# Replacements in a minibinder against an OmpA family protein

The target was an OmpA family protein from Betaproteobacteria.

Target sequence: MTPGDEIRGVASASPSPSNDLADKVKGLNLEVVIAVGHTDSVGSDAYNEKLSVKRSEAVKAYLADKGIDASKIYTEGKGEKQPVADNKSADGRAQNRRVEIEVVGTRAK

Starting binder sequence: MSEEELVLLLLIAMYAGAVETEEEVEEAIRRLREEMKRQGKDYPPEVIRRAEEEVREIYRRFR

Predicted structure:
């Protein structure tokens, strides 16, 4: 018997579809939310690191305001270091400016 | 909170978390509407309007 499956979902405003987000949260006993902020490559590394943290913190504040236990929400900023698209195009930079959200928990049997 | 409410909350948070300008707010709203359609759910208009308002609220509160 498995005590529960640890299911991770990454949901983001990037070009990746989140069409299985409902499947990821189905029956989930939510234990952790991880918000990871990202920027495009415009600006200094230090500026972008701070900006990415600010983005993930804004997400945490919003989720907490909506009733998710703040002690379960962790934030991280990756600055410009984790691009998902080409920073040389405006569309690519827009995709890089994002917050990725991972939900972690256990499922009822 | 229902699983559907949680899904919508996470979508709103993801699309609103990166906005820093009025132009970005409008783009985030457009992208959020597209994603809500892609989820394959037939959201009522007032649910869509509320989601758009939440994006604007996040912009106003955390910028």

All structures and outcomes below are a model's predictions, unverified by experiment.

## E54D

Binder E54, in helix 3, hydrogen-bonded to target Y62, formed a salt bridge with K66 and packed against both. With aspartate in place, the binder was predicted to bind better, and this mutant became the best design so far. D54 kept everything except the packing on K66. The shorter acid evidently reached both partners, though the contacts did not explain the gain.

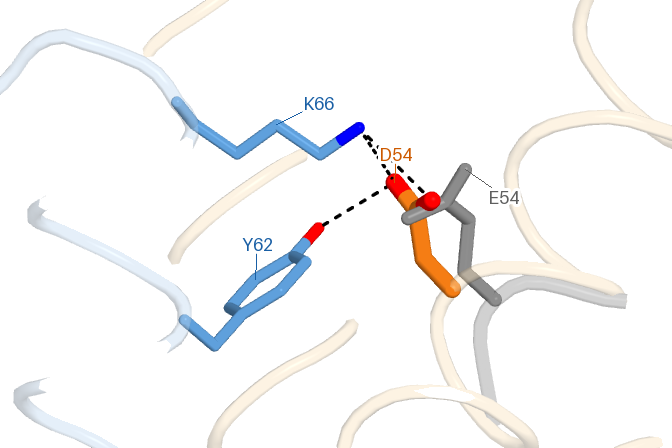
E54D beside target Y62 and K66, with the old side chain gray, the new one orange and target residues blue. In every panel, a dashed line is a polar contact in that particular model; the text follows the consensus of the predictions, so the two can differ.

## L10M/A13W/Y15W/F62E

In binder helix 1, L10 packed on target L21 and V103, A13 grazed V59, L63 and I101, and Y15 grazed S16. Binder F62 lay against target L51, K54 and R55. Together, the replacements greatly weakened predicted affinity. No reliable pose emerged. Tryptophan may have crowded position 13, but no replacement could be singled out.

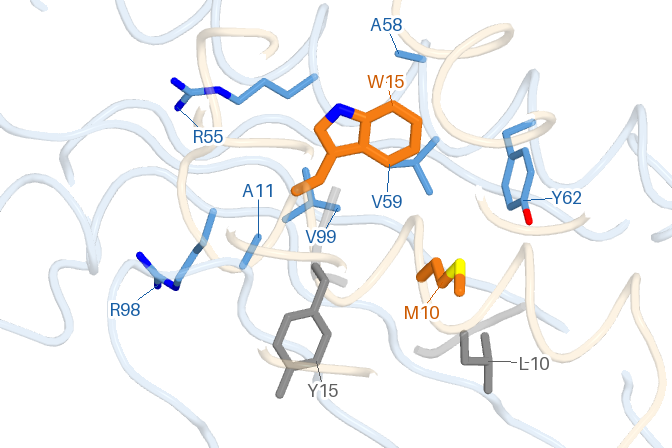
Y15W and L10M, overlaid on the earlier pose, with target A11, R55, V59, Y62 and V99.

## A18F/E27K/R31H/Q39N

Binder A18 packed on target R55, R97 and R98. In binder helix 2, E27 had no stable partner, R31 contacted target S12 and S14, and Q39 hydrogen-bonded to S18. The computed outcome was a loss in binding. F18 lost target R55, and both helix 2 hydrogen bonds, to S12 and S18, disappeared. Either effect could have contributed.

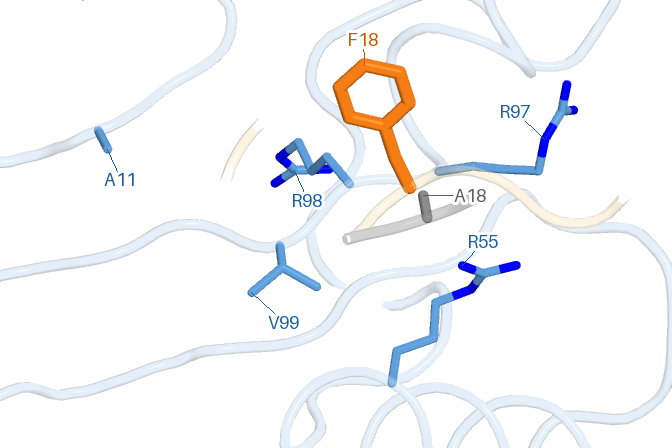
A18F with target R55, R97 and R98.

## M14Q

Binder M14, in helix 1, packed on target G9 and I101. The mutant's predicted binding was about the same as that of the best design so far, so M14 stayed. Q14 only brushed target L21, V99 and I101, suggesting that methionine's packing had contributed little.

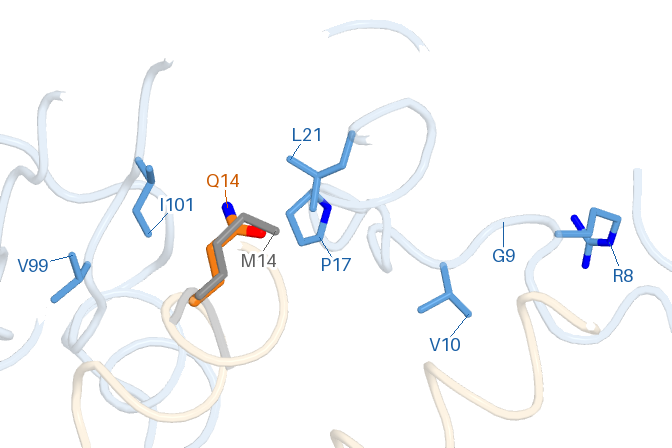
M14Q with target G9, L21, V99 and I101.

## M1D/E3D/A18Y/E27V

Binder M1 grazed target K66 and I68, while E3 packed on K26 and hydrogen-bonded to the G27 backbone. Binder A18 met target R55, R97 and R98, and E27 had no lasting contact. Modelled binding was judged worse. D3 and Y18 kept their partners, while D1 and V27 had none. A ring at position 18 may have fitted poorly, but it was never tested alone.

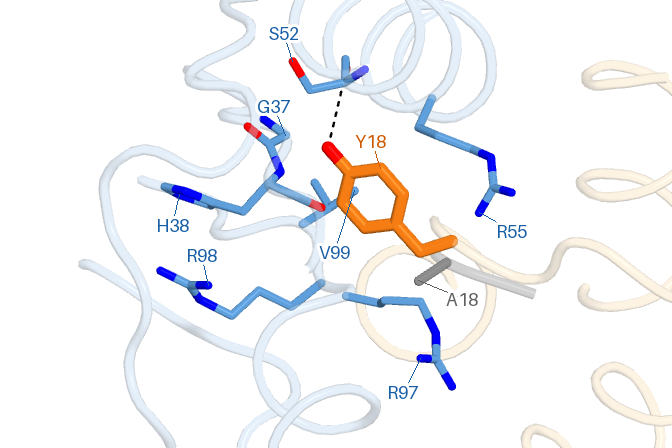
A18Y with target R55, R97 and R98.

## R31K

Binder R31 hydrogen-bonded to the backbone of target S12 and packed on S14. With lysine there, the binder was expected to bind about equally well, and the replacement was not kept. K31 made no stable contact, so arginine's hold on this target loop seemed dispensable.

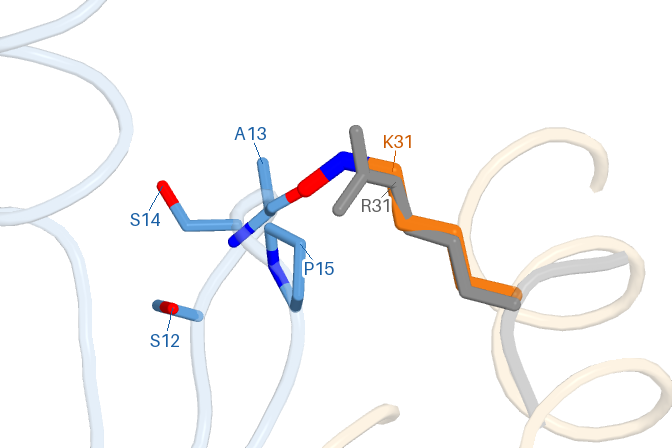
R31K beside target S12 and S14.

## L10A

Binder L10 packed on target L21 and V103. Alanine left predicted affinity roughly unchanged and was not adopted. A10 met target I101, while binder A13 gained V59 and I101. Helix 1 may have settled differently, compensating for the smaller side chain.

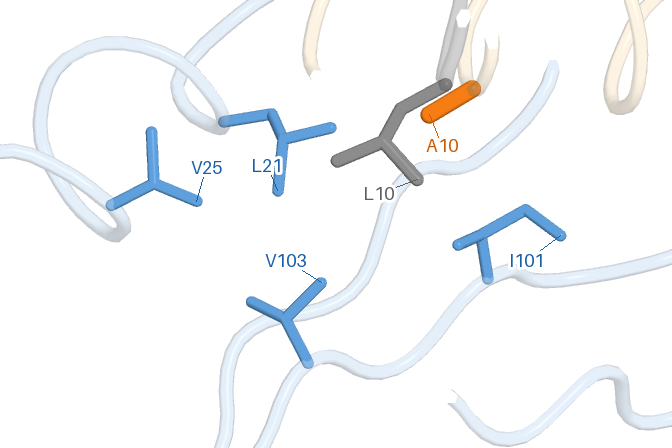
L10A with target L21, I101 and V103.

## M14L

Binder M14 rested on target G9 and I101. The computed outcome with leucine was an improvement, making this the best design so far. L14 kept target I101 and packed on A11 and S12, while binder L6 gained target L30. Branched, less flexible leucine probably fitted this largely nonpolar patch better than methionine or glutamine.

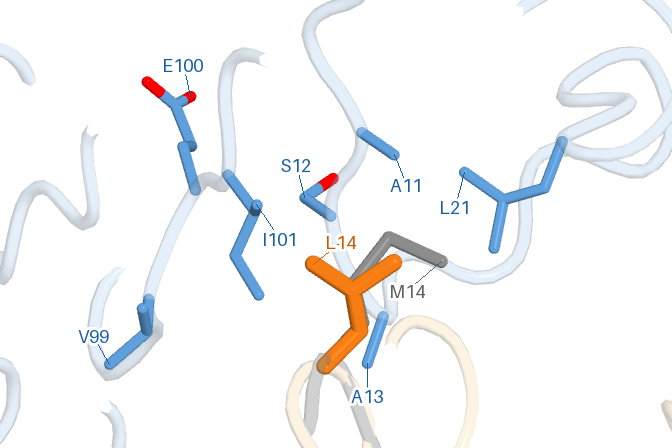
M14L with target A11, S12 and I101.

## F62Y

Binder F62, in helix 3, packed on target L51, K54 and R55, with a backbone hydrogen bond to K54. The mutant was predicted to bind more loosely than the best design so far. Tyrosine only grazed target K54 and A58. Its hydroxyl may have prevented the ring from lying along the target helix.

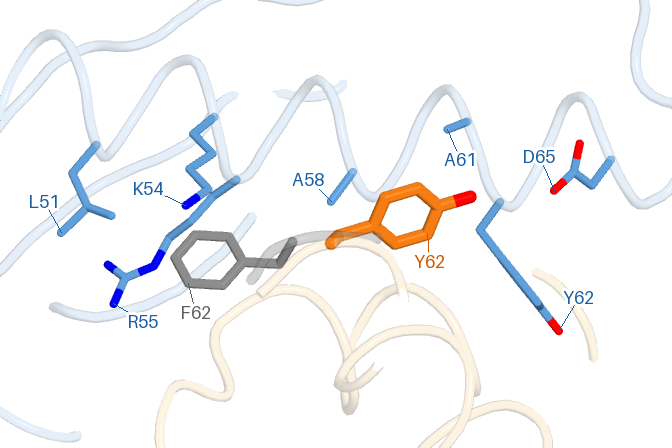
F62Y with target L51, K54, R55 and A58.

## L9I/L14I/F62Y/R63Q

Binder L9 packed on target Y62 and K66, and L14 on A11, S12 and I101. Binder F62 covered target L51, K54 and R55, while R63 brushed K54. Modelled binding was judged worse. Both isoleucines gained neighbors, but the tyrosine again lost target L51 and R55. F62Y, unfavorable alone, could have accounted for the decline.

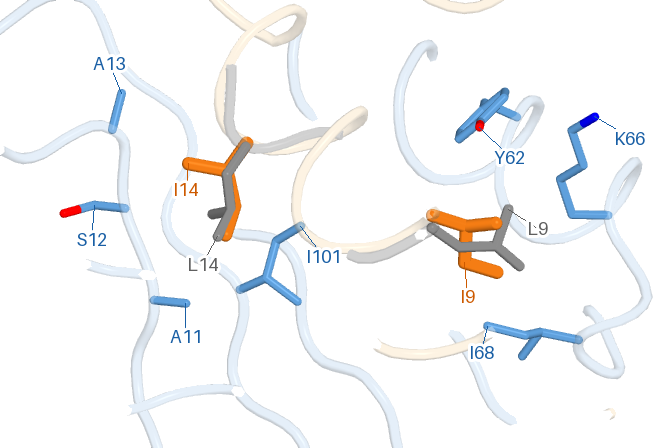
L14I and L9I with target A11, S12, Y62, K66 and I101.

## L9I/L10E/I12L/R38W

Binder L9 and I12 packed on target Y62, L9 also on K66, and L10 on L21, I101 and V103. Binder R38 grazed target P17 and N19. With these replacements, the binder was expected to bind far worse. The model could not place it reliably. Burying glutamate among hydrophobic residues was a plausible cause, though L10E was not isolated.

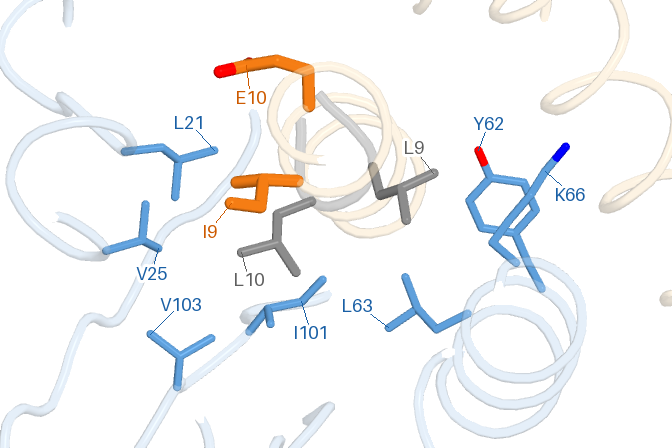
L10E and L9I, overlaid on the earlier pose, with target L21, Y62, K66, I101 and V103.

## L9P

Binder L9, within helix 1, lay against target Y62 and K66. Proline weakened predicted affinity. P9 kept only target K66, and neighboring contacts shifted. Lacking a backbone NH, proline probably distorted the helix.

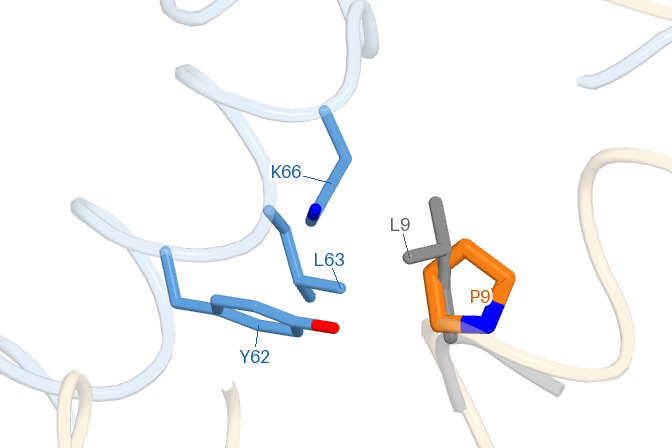
L9P with target Y62, L63 and K66.

## A13M

Binder A13 lightly touched target V59, Y62, L63 and I101. The computed outcome with methionine was a loss in binding. M13 packed on all of them, but binder L14 lost target I101 and L6 lost L30. The longer side chain may have propped helix 1 away from the target.

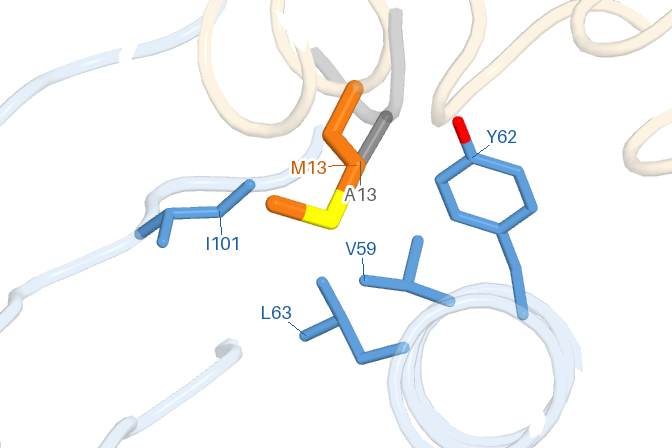
A13M among target V59, Y62, L63 and I101.

## G17L/I58A/R61L/F62Y

Binder G17 grazed target R55, V59 and V99, and I58 packed on Y62. Binder R61 contacted target A61 and Y62 and formed a salt bridge with D65, while F62 covered L51, K54 and R55. Predicted binding was far looser than for the best design so far. L17 reached target V59 and Y62, but binder positions 58 and 61 lost their partners and the tyrosine left target L51. A weakened helix 3 interface was a likely cause.

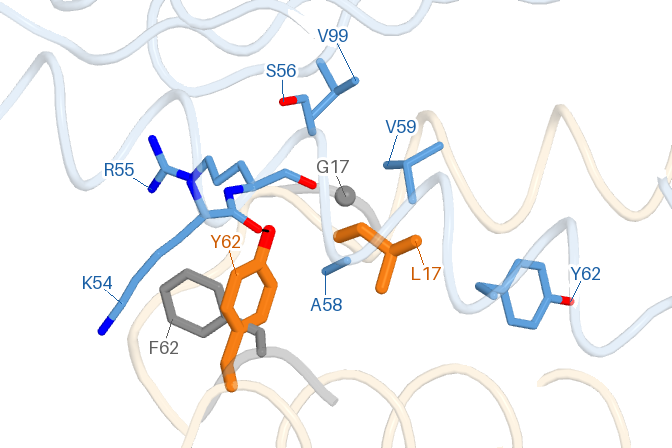
F62Y and G17L with target R55, A58, V59 and Y62.

## G17A/K41M/I58F/R63Q

Binder G17 brushed target R55, V59 and V99, and loop residue K41 had no stable partner. Binder I58 packed on target Y62, and R63 grazed K54. Modelled binding was judged better, and this became the best design so far. A17 packed on target V99 and made a backbone hydrogen bond to R55, while F58 spanned A58, V59 and Y62. M41 and Q63 added no contacts. Alanine may have steadied helix 1 while the ring filled space, but their contributions were not separated.

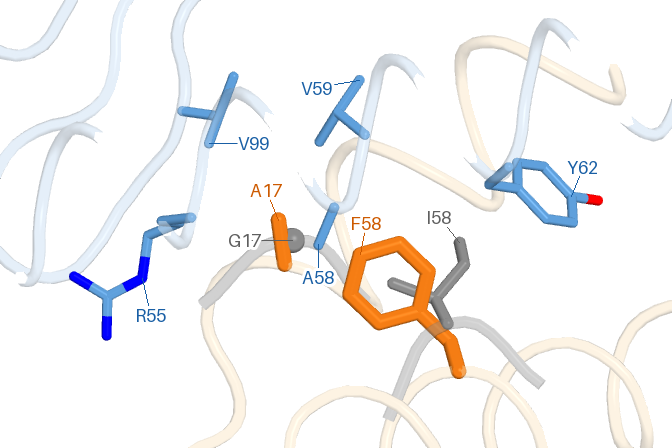
I58F and G17A with target R55, A58, V59, Y62 and V99.

## F58L

Binder F58 packed on target A58, V59 and Y62. With leucine in place, the binder was expected to bind far worse. L58 lost target V59, and binder A13 lost target Y62. In this design, the larger ring apparently filled a space that leucine could not.

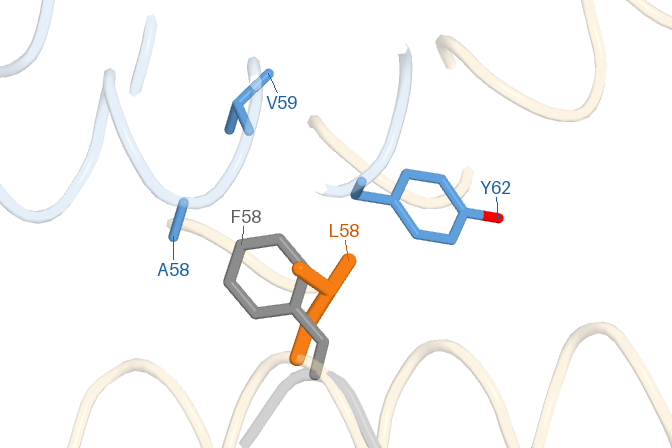
F58L with target A58, V59 and Y62.

## The resulting design

The best design overall carried M14L/G17A/K41M/E54D/I58F/R63Q. It was predicted to bind far better than the starting binder, with a confidently modelled interface.

Final binder sequence: MSEEELVLLLLIALYAAAVETEEEVEEAIRRLREEMKRQGMDYPPEVIRRAEEDVREFYRRFQ

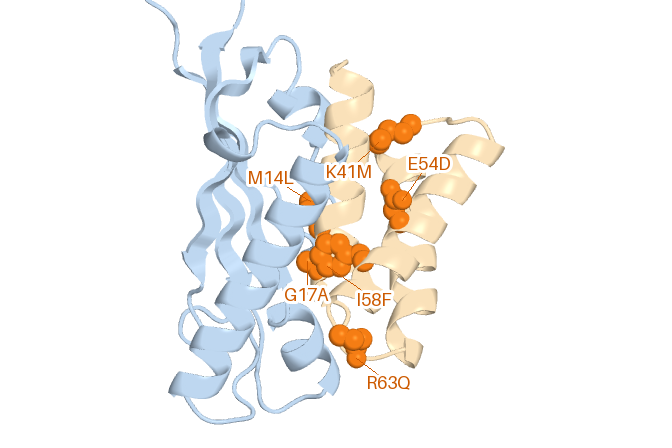
The final complex, with the target pale blue, the binder pale orange and side chains changed from the start as orange spheres.

## What this target wants from a binder

The predictions favored a hydrophobic face on binder helix 1, with L6, V7, L9, L10 and L14 covering target L21, V25, Y62 and I101. Leucine was preferred at 14, while 10 tolerated alanine. The best design kept alanine at binder positions 13, 17 and 18, close against the target.

On binder helix 3, the predictions favored phenylalanine at 58, against target A58, V59 and Y62, and at 62, along L51, K54 and R55. Aspartate at 54 suited target Y62 and K66. Binder E20, E24 and R61 supplied further salt bridges to target R55, R97 and D65, though none was tested alone.

The replacements to avoid, by these predictions, were proline at binder position 9, methionine at 13, leucine at 58 and tyrosine at 62. Charge at 10 and rings at 13 or 18 were suspect, but appeared only alongside other replacements.